User: The target is the SCAN box domain of human Zinc finger and SCAN domain-containing protein 4: RMVLNSFQDSNNSYARQELQRLYRIFHSWLQPEKHSKDEIISLLVLEQFMIGGHCNDKASVKEKWKSSGKNLERFIEDLTDDS

The starting antibody Fv, numbered sequentially along each chain, is: VH: QVQLVQSGAEVKKPGSSVKVSCKASGGSFSNSIIHWVRQAPGQGLEWMGEINIFTDTTDYNQRFKGRVTITADESTSTAYMELSSLRSEDTAVYYCARAVIDLEEGVYTIWGQGTLVTVSS VL: DIVMTQTPLSLSVTPGQPASISCRSSQSLLDEVGISYLHWYLQKPGQSPQLLIYEASRRFSGVPDRFSGSGSGTDFTLKISRVEAEDVGVYYCMQDLETPWTFGQGTKLEIK

Structure prediction before any mutation:
């Protein structure tokens, strides 16, 4: 699931701190200043694919992602060719 | 428990290379950023570079341009830093540091114990 | 590169007395959501740096409450309300707003 759904806080002052914490987490994780928008979208899509139960071996999926050149279009084409 | 354990001290000759390992335990290695920082004797701290394990990308301090290579092996939860063309001024303690993502604490950094690399003729 | 300037570089304190260390950055360390990317470390003799305060004012788990951090933007302060013998070492401020990470020169704290 997306990281945003893992934080819950109903108190207004803690809600601001929680949003700041989430911002810090996403910024550290994805480093948007070092990646294009398409790269970030692809990484998030891949993360959801692995979480969503379409993958029983996350290490294998990560290797296939790396061998595709970290390109979502090519990664998807490789899955279609294997089917 | 999040821990970083580095390889042992090394003595090297000028012109050679050194490769220091940093084995992580606890937490998710695949969502980590591993940094390398060095400290020459009696000196302050100098950042050398980083590897983001999730995005599989590196960033290097331009002061080390071309001499530093940072890699990681997810199967062993180990990061490596290789410094080439060693000089006597590269004598320092080399630290790895891990940016830890924690739902309660947010983002914080823990450090390995350091690896002394001595470069001498 | 963001330049970090610490003052004082050396501090000698009688046990039980307060200590204060300043850190100034050459540019703002504040992001668009109000986080200051300023962190404080203690390096005890013969040890690696240990996190004390992160994001300017957040005390790391297990750090005694006599340590506190304050400041925003470019000016930051670490305070020790009552110095103890175990507090001896070199204190560093560090920014991770951008790479390269940069550190202050360090403040050596000694007991009188």
């Amino acid at each position: 699931r997306m990281v945003l759904n893992s934080f819950q806080d109903s108190n207004n002052s803690y809600a601001r701190q929680e949003l700041q914490r989430l911002y810090r987490i996403f910024h550290s994780w994805l480093q948007p200043e070092k990646h294009s928008k398409d790269e970030i979208i692809s990484l998030l899509v891949l993360e959801q694919f692995m979480i969503g139960g379409h993958c029983n071996d996350k290490a294998s999926v990560k290797e296939k992602w790396k061998s595709s050149g970290k390109n979502l279009e090519r990664f998807i084409e490789d899955l279609t060719d294997d089917s | 428990q999040v821990q970083l354990v580095q390889s042992g001290a090394e003595v090297k000759k000028p012109g050679s290379s050194v490769k220091v390992s940093c084995k992580a335990s606890g937490g998710s290695f695949s969502n980590s950023i591993i940094h390398w920082v060095r400290q020459a004797p009696g000196q302050g701290l100098e950042w050398m570079g980083e590897i983001n394990i999730f995005t599989d990308t590196t960033d290097y301090n331009q002061r080390f341009k071309g001499r530093v290579t940072i890699t990681a092996d997810e199967s062993t939860s180990t990061a490596y830093m290789e410094l080439s063309s060693l000089r006597s001024e590269d004598t320092a303690v080399y630290y790895c540091a891990r940016a830890v993502i924690d739902l309660e604490e947010g983002v914080y950094t823990i450090w390995g114990q350091g690896t002394l690399v001595t470069v001498s003729s | 590169d963001i330049v970090m300037t610490q003052t004082p570089l050396s501090l000698s304190v009688t046990p039980g007395q307060p200590a204060s260390i300043s850190c100034r950055s050459s540019q703002s360390l504040l992001d668009e959501v109000g986080i200051s990317y300023l962190h404080w470390y203690l390096q005890k003799p013969g040890q690696s740096p240990q996190l004390l305060i992160y994001e300017a004012s957040r005390r790391f788990s297990g750090v005694p409450d006599r340590f506190s951090g304050s400041g925003s933007g470019t000016d930051f302060t670490l305070k020790i309300s009552r110095v103890e013998a175990e507090d001896v070492g070199v204190y560093y401020c560090m920014q991770d707003l951008e790479t390269p990470w940069t550190f202050g020169q360090g403040t050596k704290l000694e007991i009188k």

Expert: All structures and binding effects described here are computed predictions, not laboratory measurements.

User: What happens with heavy T55S and light E32K?

Expert: Heavy T55 rests against target H35 and L43, while light E32 grazes target Y23. The predicted effect is positive, and this variant becomes the template for further mutations. S55 leaves H35 but keeps L43, and the backbones of heavy S55 and F54 gain hydrogen bonds to target K70 and K62, respectively. K32 stays peripheral. A smaller side chain may help CDR-H2 settle.

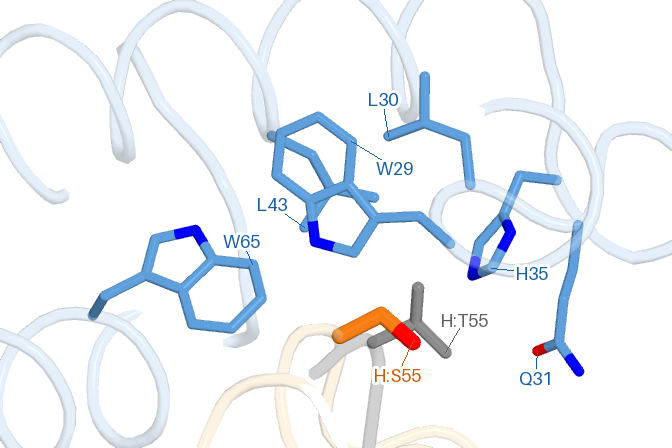
Heavy T55S, old side chain gray and new orange, with target residues including H35 and L43 in blue. The close-ups each come from a single predicted structure, whose polar contacts are dashed; only those that persist from model to model count as bonds in the text.

User: What about heavy N52L with F54D?

Expert: N52 hydrogen-bonds to target Q31 and the W29 backbone, and F54 lies against target W29, L43 and E47. Predicted affinity decreases, so the template stays. The pose shifts, L52 meets target Q31 and H35 without hydrogen bonds, and D54 makes only glancing contact. Losing both polar anchoring and aromatic packing may be responsible.

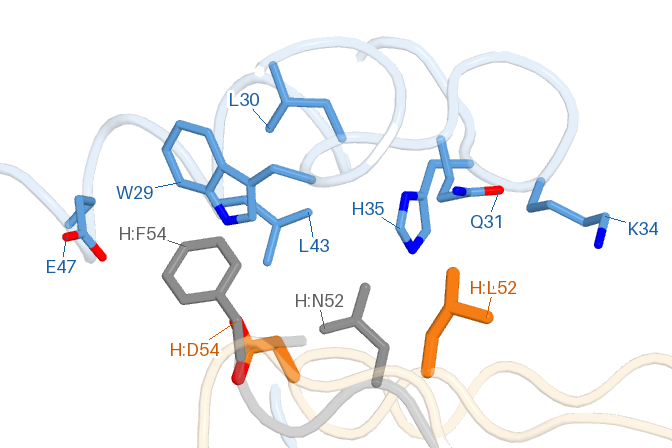
Heavy N52L and F54D near target W29, Q31, H35 and L43.

User: And heavy I101F with light D96E?

Expert: Heavy I101 touches target I25, S28 and W29, and light D96 forms a salt bridge with target R24. The pair is predicted to be neutral and is not kept. Both replacements preserve those contacts, probably because one remains hydrophobic and the other acidic.

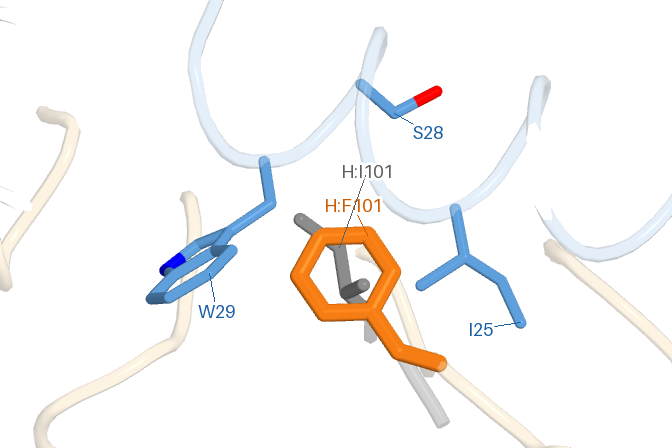
Heavy I101F beside target I25, S28 and W29.

User: What does the reversal, heavy S55T, do alone?

Expert: S55 contacts target L43, and its backbone bonds to target K70. This variant is inferior by the score, so serine itself helps and stays. T55 keeps both contacts and regains target H35, but heavy I53 and F54 lose their backbone bonds to target K62. The extra methyl may nudge the loop aside.

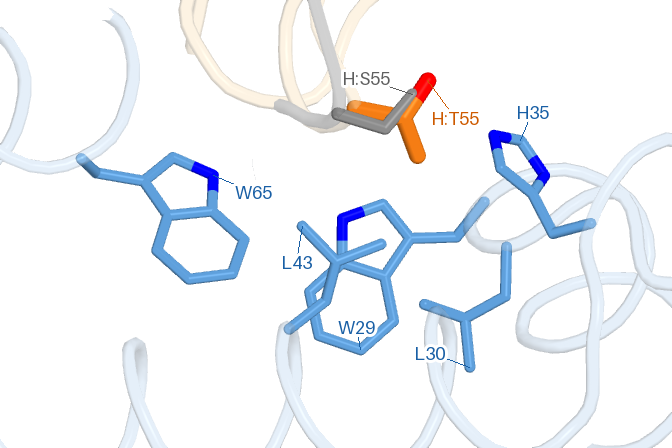
Heavy S55T near target H35 and L43.

User: How do heavy A99Q and D102S fare?

Expert: In CDR-H3, A99 has no consistent target contact and D102 skims target I25. Predicted affinity increases slightly, making this the template. Q99 brushes target R24 and S28, S102 brushes target R21 and I25, and heavy I33 now meets target Q31. These contacts do not clearly explain the gain.

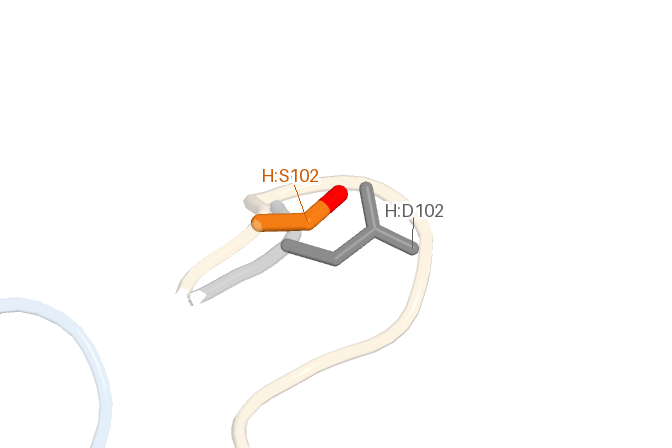
Heavy D102S, with no target residue near enough to draw.

User: What about heavy I53Q with light V33H?

Expert: The heavy I53 backbone bonds to target K62, and light V33 sits against target Q20 and Y23. The predicted effect is strongly negative, and both are dropped. Q53 loses the K62 bond, while H33 keeps a backbone bond to Q20 but stops packing there. Heavy N52 and F54 also lose contacts with target W29, suggesting a wider disturbance of CDR-H2.

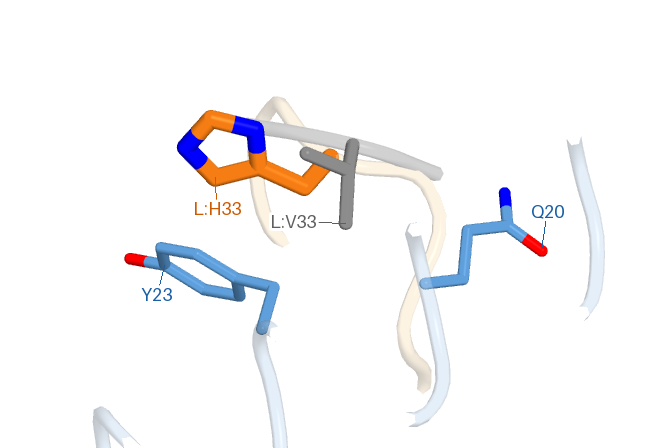
Light V33H beside target Q20 and Y23.

User: And heavy N52L with F54D on the current template?

Expert: N52 still bonds to target W29 and Q31, and F54 covers target W29, L43 and E47. This time predicted affinity is about unchanged, and the template stays. L52 rests on Q31, D54 hydrogen-bonds to W29, and other heavy residues gain bonds to target H35, K62 and K70. These may offset the losses, so the pair's cost seems to depend on context.

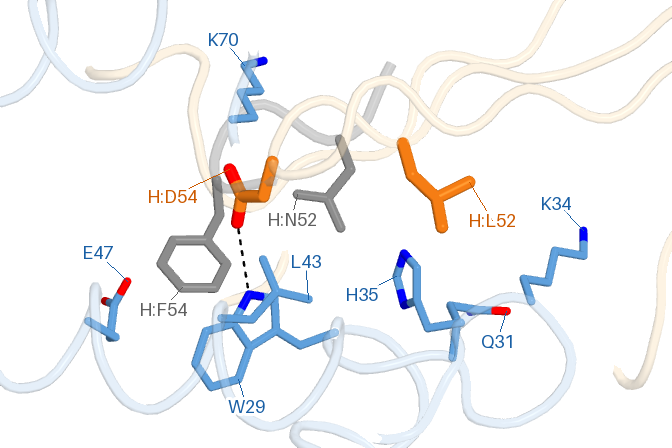
Heavy N52L and F54D near target W29, Q31, H35 and K70.

User: What if heavy I33L accompanies heavy S55T?

Expert: I33 leans on target Q31, and S55 on target L43. The combination is predicted to be deleterious and is set aside. L33 scarcely reaches Q31. T55 adds bonds to target H35 and K70, but the loop's backbone bonds to target K62 vanish again. Threonine may be repeating its earlier effect, though leucine could contribute.

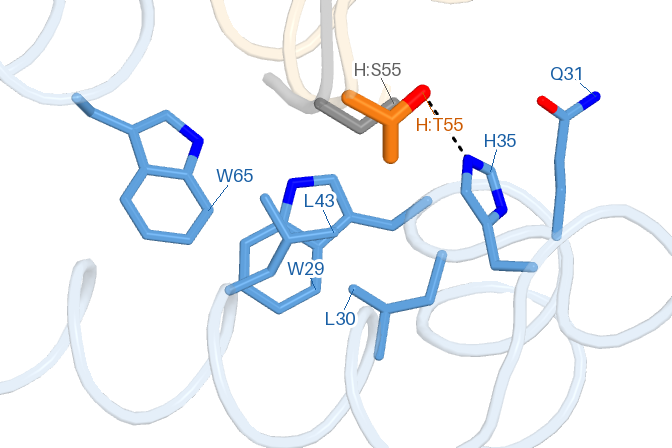
Heavy S55T near target Q31, H35 and L43.

User: How about heavy D59N and light D96Q?

Expert: These aspartates form salt bridges with target K34 and R24, respectively. By the model, the variant is less likely to bind, so both acids remain. N59 still touches K34 and Q96 hydrogen-bonds to R24, but both bridges disappear, as does that between heavy E50 and K34. Neutral amides probably suit these positive partners less well.

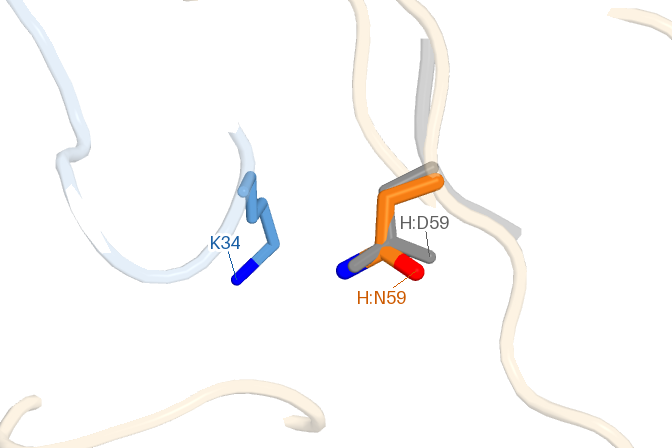
Heavy D59N beside target K34.

User: What does heavy F54W do?

Expert: F54 nestles against target W29, L43 and E47. The predicted effect is probably negative, so phenylalanine stays. W54 reaches target L30 and hydrogen-bonds to E47, but heavy N52 loses its bond to the W29 backbone and its packing against target Q31. The larger ring may displace its neighbour.

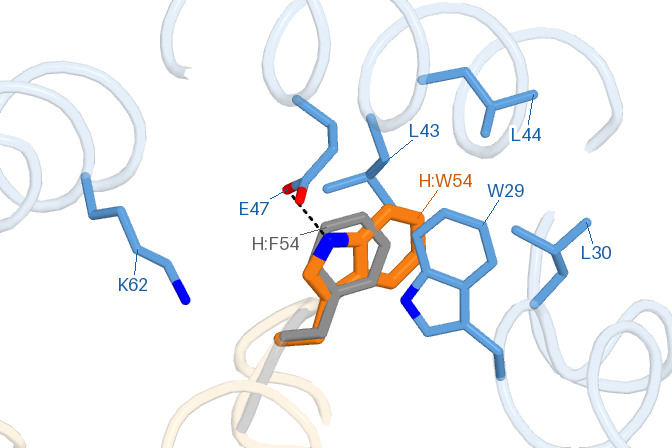
Heavy F54W among target W29, L30, L43 and E47.

User: And heavy E50Q?

Expert: E50 hydrogen-bonds to target Q31 and forms a salt bridge with target K34. Predicted affinity decreases, leaving the template unchanged. Q50 retains the hydrogen bond but not the bridge. Since glutamine is similar in size, the charge probably matters.

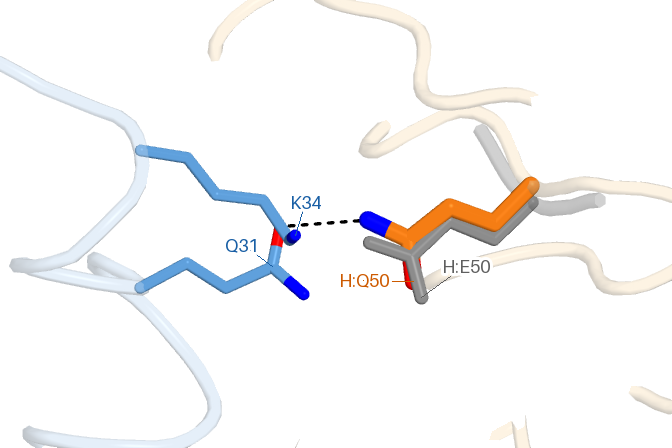
Heavy E50Q beside target Q31 and K34.

User: What happens with heavy N31Y?

Expert: N31, in CDR-H1, hydrogen-bonds to target W29. The mutation is predicted to be beneficial and joins the template. Y31 lies against W29 and target E47 and hydrogen-bonds to the latter. Tyrosine plausibly suits this spot by offering a ring to the tryptophan and a hydroxyl to the acid.

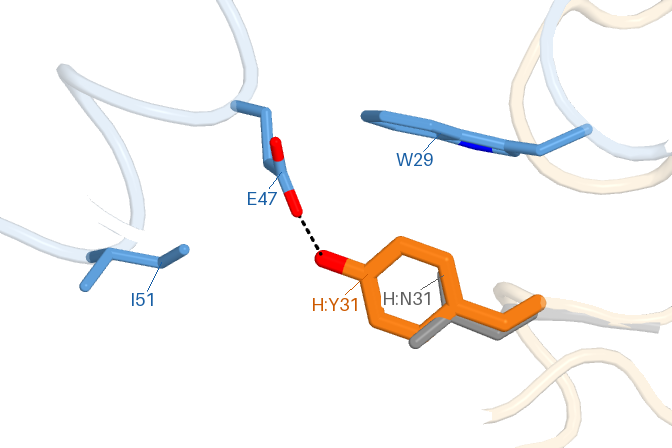
Heavy N31Y near target W29, E47 and I51.

User: How do light V33Y and I35T fare?

Expert: Both CDR-L1 residues touch target Q20, and V33 also meets target Y23. The variant is level with the template by the score and is not adopted. Y33 keeps the packing but loses a backbone bond to Q20, T35 only grazes target R24, and light D96 loses its salt bridge. New heavy F54 contacts with target M50 and K62 may compensate.

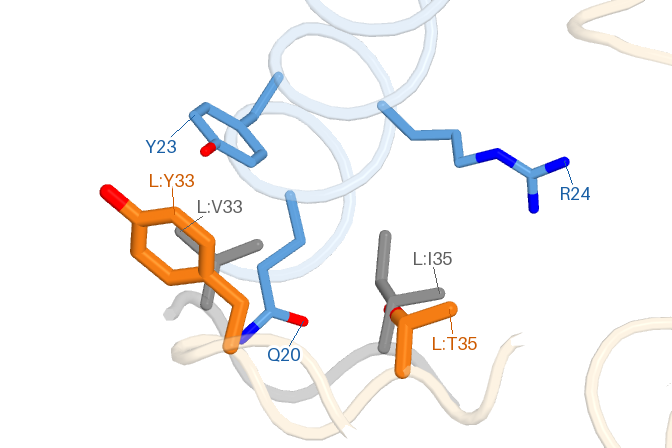
Light V33Y and I35T near target Q20, Y23 and R24.

User: What about heavy F54D with light I35A?

Expert: Heavy F54 now contacts target W29, L43, L46 and E47, while light I35 touches target Q20. This variant is inferior by the score and is discarded. D54 holds W29 and forms a salt bridge with target K62 but leaves both leucines, and A35 hardly reaches Q20. Lost hydrophobic packing at either site may outweigh the new bridge.

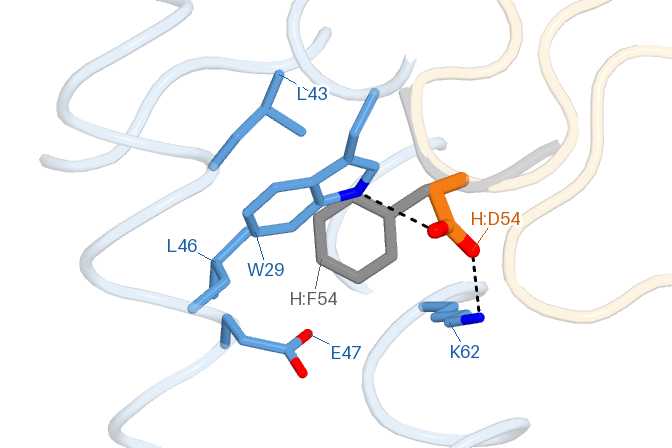
Heavy F54D among target W29, L43, L46 and K62.

User: And light G34S?

Expert: G34 makes only faint contact with target Q20. The mutation is predicted to be neutral, so glycine stays. S34 is just as marginal, which probably explains why little changes.

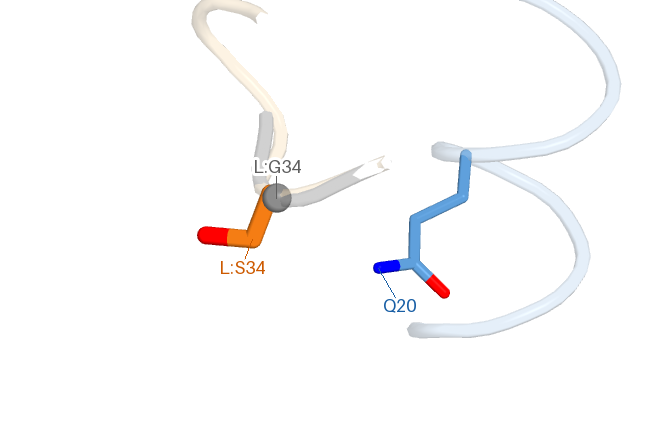
Light G34S beside target Q20.

User: Which design is best overall?

Expert: It carries heavy N31Y, T55S, A99Q and D102S, plus light E32K: VH: QVQLVQSGAEVKKPGSSVKVSCKASGGSFSYSIIHWVRQAPGQGLEWMGEINIFSDTTDYNQRFKGRVTITADESTSTAYMELSSLRSEDTAVYYCARQVISLEEGVYTIWGQGTLVTVSS VL: DIVMTQTPLSLSVTPGQPASISCRSSQSLLDKVGISYLHWYLQKPGQSPQLLIYEASRRFSGVPDRFSGSGSGTDFTLKISRVEAEDVGVYYCMQDLETPWTFGQGTKLEIK

By the model, it is far more likely to bind than the starting design, with moderate confidence in the interface.

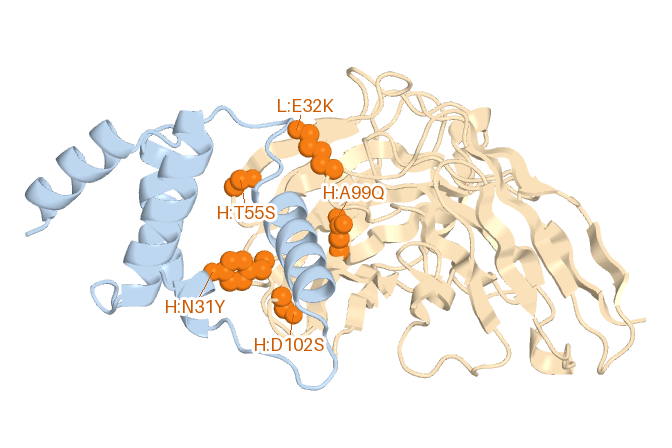
The final complex, target pale blue and binder pale orange, with mutated side chains as orange spheres.

User: What does this target want from a binder?

Expert: The predictions favor nonpolar packing around target W29: tyrosine at heavy 31, phenylalanine at heavy 54, and isoleucine or phenylalanine at heavy 101. They also favor acids facing the target's basic residues, most clearly heavy E50 at K34, and probably heavy D59 at K34 and either acid at light 96 opposite R24. Along CDR-H2, they support serine at heavy 55, with heavy N52 bonding to target Q31 and the loop backbone to target K62.

They argue against neutralizing those acids, threonine at heavy 55, probably tryptophan at heavy 54, and especially heavy I53Q combined with light V33H. Aspartate at heavy 54, seen only alongside other mutations, brings no predicted gain.